Our target is a cyanovirin-N domain-containing protein from an unclassified Pseudogymnoascus, possibly just one domain of it: MHFTGTALSLLLALPLPLANPCASGEIGIGYTVFTSIGTGPGGPGPTHVDSTIFADNCDTLDNAADRSNFCTASWSDGYGASCYENDALSVLVPGQLYFPCYKPSGNGLCGNFLFGHAQVFFCCQKLG

Our starting binder is this nanobody: QVQLVESGGGSVQAGGSLRLSCAASGSISSFFLLAWFRQAPGKGREGVAVIVGKTLYADAVKGRFTISQDNAKNTLYLQMNSLKPEDTAMYYCAASTRNPSDSRLSLRNLMQYWGQGTQVTVSS

Predicted structure:
């Protein structure tokens, strides 16, 4: 008895790769959400939100501590963001402007770690 | 239907200046995006300057090129200073009403209207 039909798919059994929210060569902008682990009485500290500029591999390029709005965040020298009606319009990294920005099609997750996660809200393309 | 017509191209020596114009048959103030693109031989068409509430420039032309508009004349301009041989290309004006945030489109693919282009040649 020859079985030459469709191979049984094992793709459901394989771990799904975590897809980066932005395409290769793009820059992400969004937030890092973190709950500090408390070292004193009362357990973990409060949750905080930093505005974050991400590389296309989810590495952090710049971080604005305790800023929950990347449109008004204070970035390091050479970094910046401009917005239109609260949407990211462009992102600056040292020596390179990125425009246009668009919302990623997925959930924007750039990592999930103990007591936190990073999430991209916009991906920005290199101008030119 | 909006028509865009470029003018002002030509030949110039390196270090020289040119001003490109793009006349529109309709109101340019109704567009969200106004841009100049260029295409060198054997290369893709790439954005060099954009108006989107503010002016944005590609790194290769920043500080040398200035985009502007005159809404009364329905005209978009590109002032090009300190020209280099690598600026040699066909230059196109383009316009769009699309907001880029809703889908992943390149700046080129966001454009709805294109001119026919004007040639700029910079000799060394």
């Amino acid at each position: 008895m020859h079985f030459t039909g469709t191979a049984l798919s094992l793709l459901l059994a394989l771990p799904l790769p975590l897809a980066n929210p932005c395409a290769s060569g793009e820059i992400g902008i969004g937030y890092t959400v973190f709950t500090s682990i408390g070292t004193g009485p009362g357990g973990p500290g409060p949750t905080h939100v930093d505005s974050t500029i991400f590389a296309d591999n989810c590495d952090t390029l710049d971080n604005a501590a305790d800023r929950s709005n990347f449109c008004t965040a204070s970035w390091s020298d050479g970094y910046g963001a401009s917005c239109y009606e609260n949407d990211a319009l462009s992102v600056l990294v040292p020596g390179q402007l990125y425009f246009p920005c668009y919302k990623p099609s997925g959930n924007g997750l750039c990592g999930n770690f103990l007591f936190g996660h990073a999430q991209v809200f916009f991906c920005c393309q290199k101008l030119g | 239907q909006v028509q865009l017509v470029e003018s002002g191209g030509g030949s110039v020596q390196a270090g020289g200046s040119l001003r490109l114009s793009c006349a529109a048959s309709g109101s340019i103030s109704s567009f969200f995006l106004l841009a100049w693109f260029r295409q060198a031989p054997g290369k893709g068409r790439e954005g060099v300057a954009v108006i989107v509430g503010k002016t944005l420039y590609a790194d290769a032309v920043k500080g040398r090129f200035t985009i502007s508009q005159d809404n009364a004349k329905n005209t978009l301009y590109l002032q090009m200073n300190s020209l280099k041989p690598e600026d040699t290309a066909m230059y196109y004006c383009a316009a769009s009403t699309r907001n880029p945030s809703d889908s992943r489109l390149s700046l080129r693919n966001l454009m709805q209207y294109w001119g026919q282009g004007t040639q700029v040649t910079v000799s060394s």

All structures and binding outcomes here are computed, not measured. Numbering runs sequentially along each chain, without an antibody scheme.

The site is mostly strand, with hydrophobic target residues such as Y84, L89, L97 and F99, plus nearby loops. The binder meets it with F32 in CDR1, a CDR2 stretch from V50 to D59, and a CDR3 stretch from P100 to L110. Each variant is compared with the parent sequence, meaning the best design so far.

## Variant 1: K54->I/S101->Y

Predicted affinity following K54->I/S101->Y turns out higher. In CDR2, binder position 54 trades a hydrogen bond to target S82 for packing against L89, a natural partner for isoleucine. In CDR3, the serine hydrogen-bonded to target D87. The tyrosine lies against target D87, A88, C101 and F122, hydrogen-bonds to the A88 backbone, and pairs backbones with K103. Either substitution could be responsible, and both enter the parent sequence.

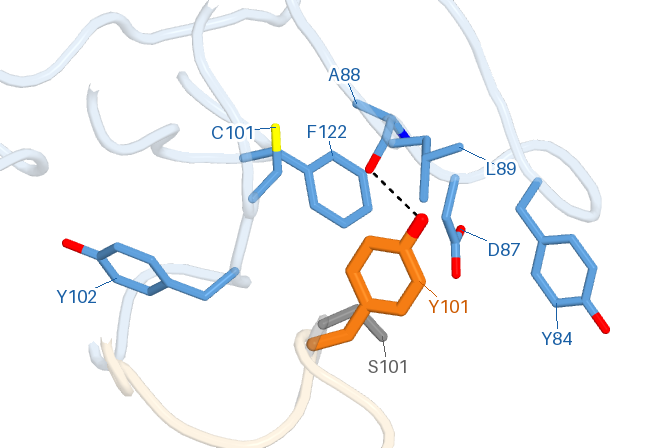
S101->Y near target D87, A88, C101 and F122, with the old side chain gray, the new one orange and target residues blue. Dashes in these pictures mark polar contacts in a single prediction; the text counts only contacts that most of the models share.

## Variant 2: L107->V

L107->V presumably makes the binder far inferior to the parent sequence. The CDR3 leucine rests on target F99, and with valine no reliable binding arrangement emerges. The shorter side chain may fail to reach the ring.

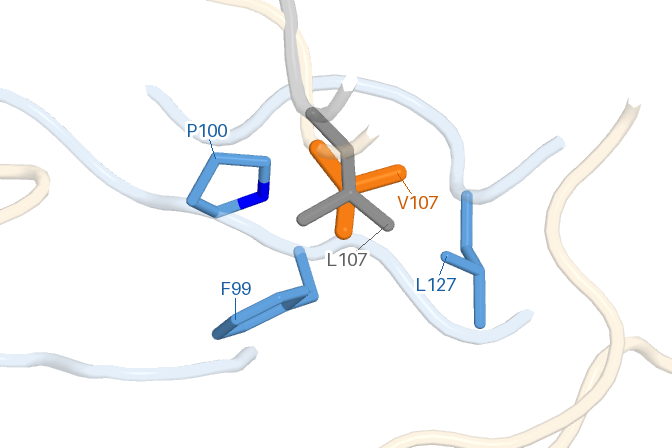
L107->V beside target F99, P100 and L127.

## Variant 3: R104->S

The binder bearing R104->S is predicted to perform like the parent sequence. This CDR3 position loses its salt bridge to target E26 and its hydrogen bond to Y102, but still packs against Y102 and gains a backbone hydrogen bond to Q125. The charge pair therefore seems dispensable. Without a gain, we keep arginine.

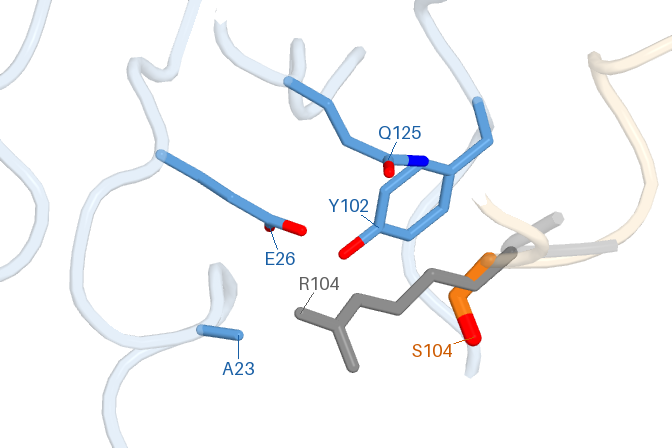
R104->S among target A23, E26, Y102 and Q125.

## Variant 4: P100->N/L105->T

The P100->N/L105->T form is expected to bind far worse than the parent sequence. The binder's proline only grazed the target, asparagine finds no steady contact, and threonine keeps the backbone bond to target Q125. Elsewhere, binder I54, D59 and Y101 lose contacts. Perhaps proline's rigidity or leucine's bulk helps shape CDR3.

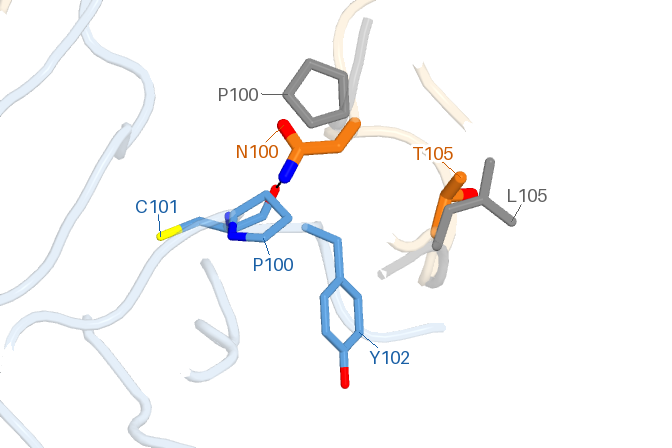
P100->N/L105->T with target P100, C101 and Y102.

## Variant 5: Y57->L

As a result of Y57->L, predicted affinity decreases. Both side chains at this CDR2 position merely brush target L97 and L127, so the contacts don't explain the loss.

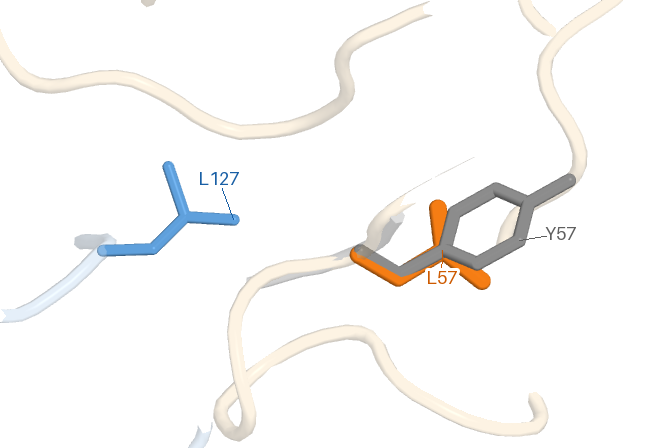
Y57->L near target L127.

## Variant 6: D59->R/L105->I

Computed affinity following D59->R/L105->I comes out higher. The CDR2 aspartate packed against target Q96 and hydrogen-bonded to its backbone. Arginine does the same with G95 instead, and its long, hydrogen-donating side chain suits an exposed loop backbone. Isoleucine preserves the backbone bond to target Q125, while binder V50 gains target L127 and the two chains' P100 residues pack together. We can't divide the credit, and both substitutions join the parent sequence.

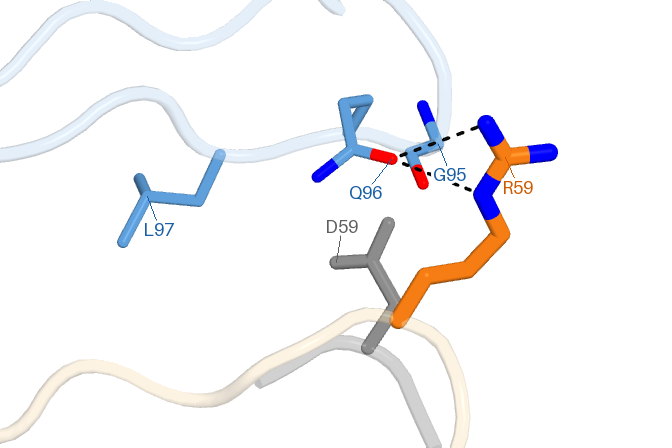
D59->R beside target G95, Q96 and L97.

## Variant 7: Y57->R/L107->F

Y57->R/L107->F presumably leaves the binder much weaker than the parent sequence. Arginine gains a hydrogen bond to the target's C83 backbone, and phenylalanine reaches L127 as well as F99. But the binder shifts, and its V50, V52 and I54 lose contact with target L127, F99 and L89, respectively. The new contacts apparently don't make up for that packing.

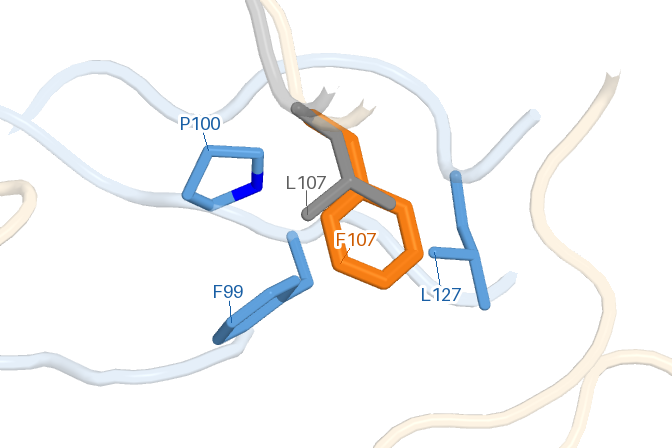
L107->F against target F99, P100 and L127.

## Variant 8: L33->G

The binder bearing L33->G is predicted to underperform the parent sequence by a wide margin. The CDR1 leucine packed against target F99, whereas glycine makes no lasting contact. Binder F32, A58 and Y101 also lose contacts, suggesting that a side chain here supports the surrounding loops.

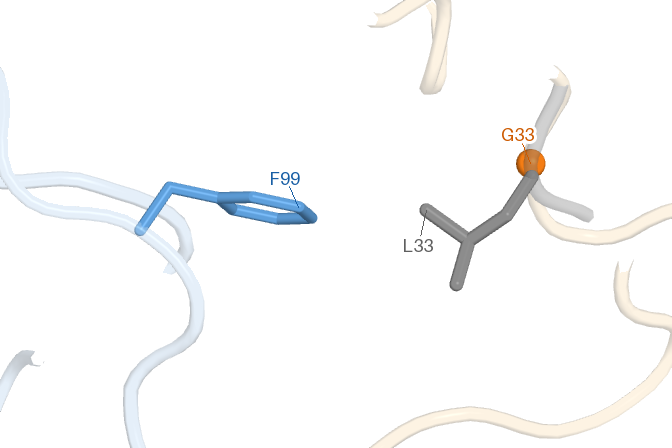
L33->G next to target F99.

## Variant 9: Y57->K/R104->Y

The Y57->K/R104->Y form is modelled as binding far worse than the parent sequence, with no dependable placement. Binder Y57 had only glancing contacts, while R104 paired with target E26 and lay against Y102. Since serine was tolerated at 104, the lost charge pair is an unlikely explanation. Tyrosine's bulk there, or the change at 57, is more plausible.

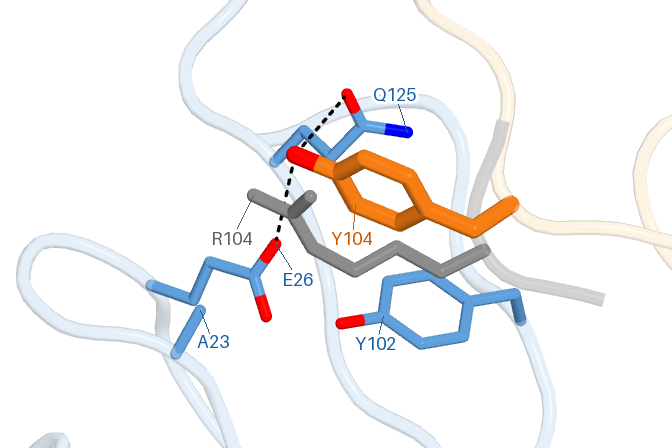
R104->Y among target A23, E26, Y102 and Q125.

## Variant 10: F32->Y/Y57->W

With F32->Y/Y57->W, expected affinity drops sharply, and the complex becomes uncertain. Binder F32, which packed against target Y84, acquires a hydroxyl, while position 57, near target L97 and L127, acquires a larger ring. Either might fit poorly.

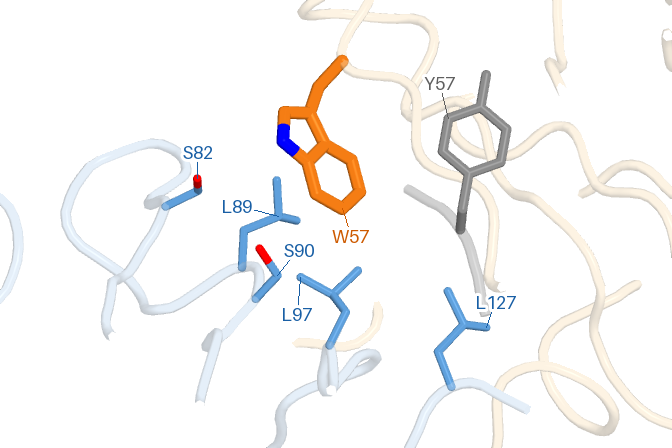
Y57->W laid onto the parent sequence's pose, near target L89, L97 and L127.

## Variant 11: F32->R/S106->R

Predicted affinity following F32->R/S106->R is much lower, and no convincing complex forms. The binder gives up the ring that met target Y84, and a small CDR3 serine skimming target Q125 becomes large and charged. Lost aromatic packing and crowding are both possible causes.

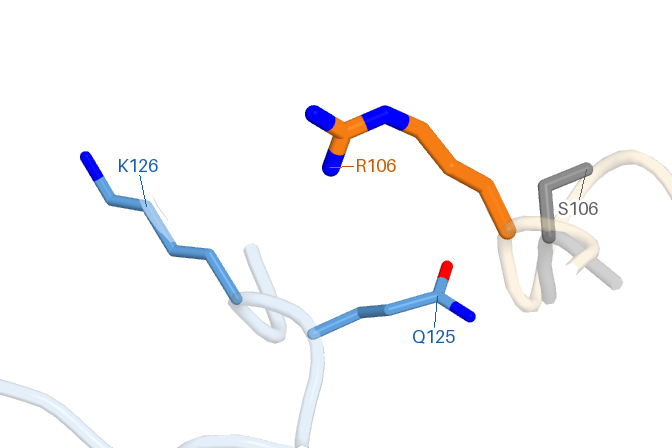
S106->R beside target Q125 and K126.

## Variant 12: Y101->S/L110->Y

Y101->S/L110->Y presumably puts the binder on par with the parent sequence, which we keep. Serine gives up the tyrosine's broad contacts and just brushes target Y102. Binder position 110 has no steady contact before or after. So Y101 may matter less than its contacts suggest, unless Y110 compensates indirectly.

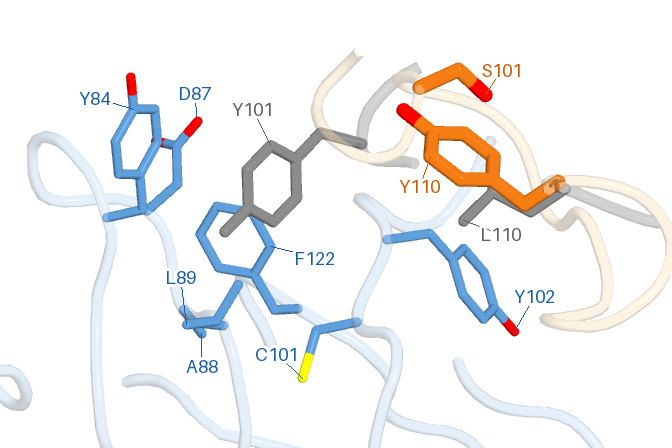
Y101->S/L110->Y with target D87, A88, C101, Y102 and F122.

## Variant 13: S103->M/S106->I

The binder bearing S103->M/S106->I falls far short of the parent sequence in predicted binding, and its position is unresolved. These CDR3 serines only lightly touched target Y102 and Q125, respectively. Larger hydrophobic side chains may crowd the loop or alter its shape.

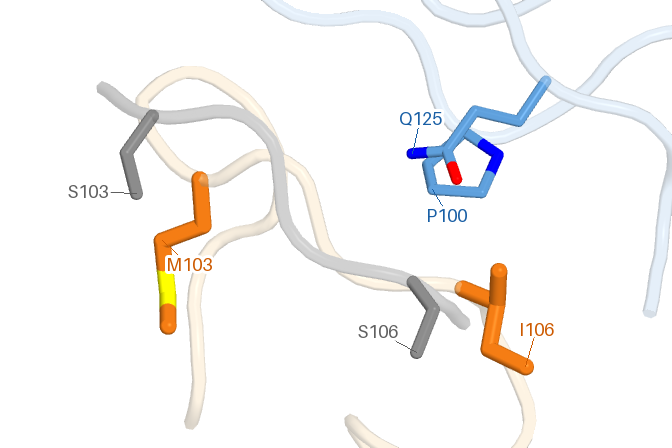
S103->M/S106->I near target P100 and Q125.

## Variant 14: I105->V/L107->G

The I105->V/L107->G form is computed to perform far worse than the parent sequence, without a trustworthy pose. Binder position 105 bonded to target Q125 through its backbone, which valine could also do. Glycine at 107 leaves no side chain to meet target F99, making it the likelier cause, given variant 2.

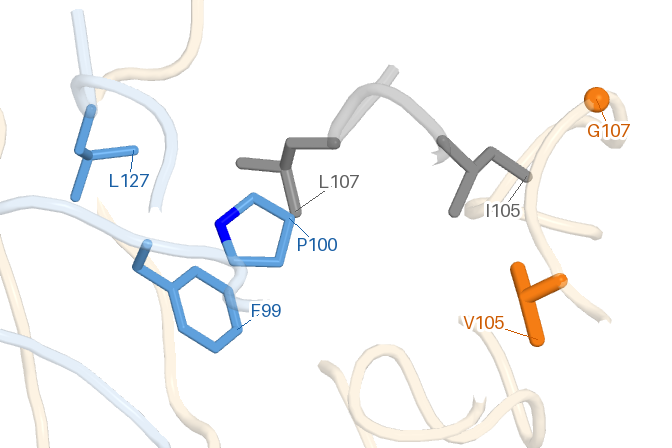
I105->V/L107->G laid onto the parent sequence's pose, with target F99, P100 and L127.

## Variant 15: A58->F/L107->M

After A58->F/L107->M, predicted affinity falls steeply, and the binder finds no clear seat. The CDR2 alanine packed against target L127, where a ring may not fit. Methionine is hydrophobic, but may not reproduce leucine's branched fit against target F99.

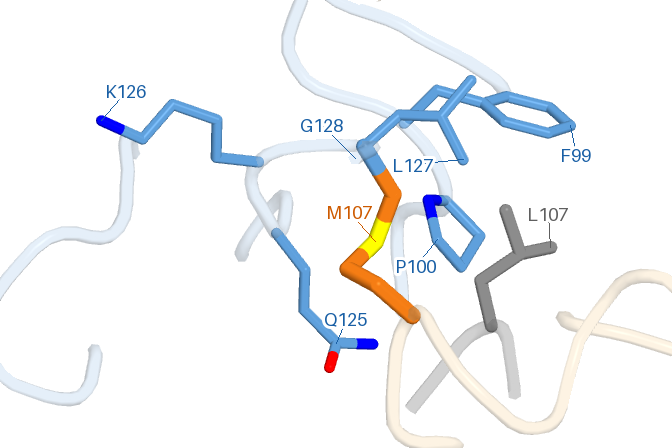
L107->M near target F99, P100 and L127.

## Variant 16: L33->I

Modelled affinity following L33->I turns out higher. Curiously, isoleucine only grazes target F99, where leucine packed against it, while binder R104 gains packing with target A23 and E26. Taken with the glycine result, this suggests that position 33 works by supporting the loops more than by touching the target. I33 enters the parent sequence.

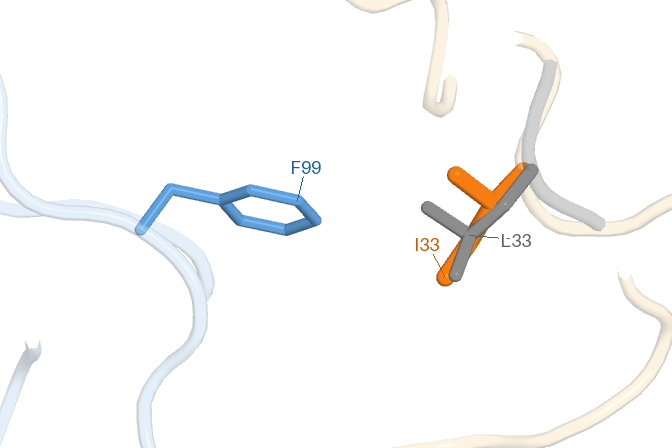
L33->I next to target F99.

## Variant 17: V50->Y/I105->F

V50->Y/I105->F presumably makes binding much poorer than the parent sequence's, and no credible pose results. In CDR2, V50 sat against target F99 and L127, where tyrosine may be too large. A ring at 105 could also disturb the binder's backbone bond to target Q125.

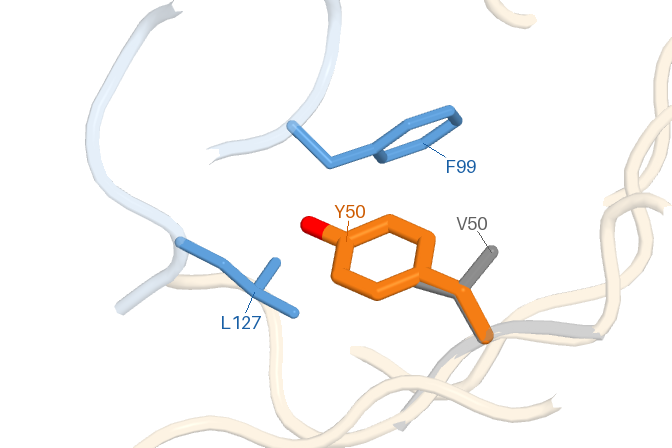
V50->Y laid onto the parent sequence's pose, beside target F99 and L127.

## The resulting design

The best design is variant 16, carrying L33->I/K54->I/D59->R/S101->Y/L105->I. It is predicted to bind far better than the start, with a confidently modelled interface: QVQLVESGGGSVQAGGSLRLSCAASGSISSFFILAWFRQAPGKGREGVAVIVGITLYARAVKGRFTISQDNAKNTLYLQMNSLKPEDTAMYYCAASTRNPYDSRISLRNLMQYWGQGTQVTVSS

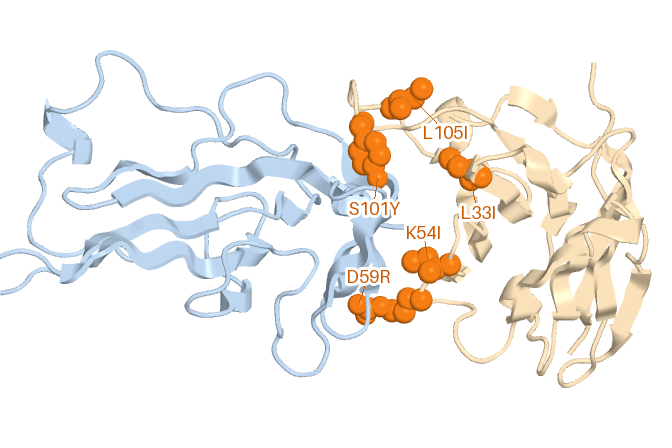
The final complex, with the target pale blue, the binder pale orange, and side chains that differ from the start as orange spheres.

So what does this target want? The predictions favor a close aliphatic fit around target F99, L89, L97 and L127, supplied by binder V50, V52, I54, L56, A58 and L107. They favor leucine at 107, isoleucine at 33, and tyrosine at 57 despite its slight contact.

Around that core, the favored binder sets F32 against target Y84, R59 against the G95 backbone, and the I105 backbone against Q125, although these choices were never tested alone. Binder Y101 and R104 make extensive contacts but appear more negotiable.

The predictions argue against shortening binder residue 107 or stripping 33 to glycine. More tentatively, because the substitutions came in pairs, they discourage rings at 50 and 58, bulk at 103 and 106, and replacing the binder's F32 or P100.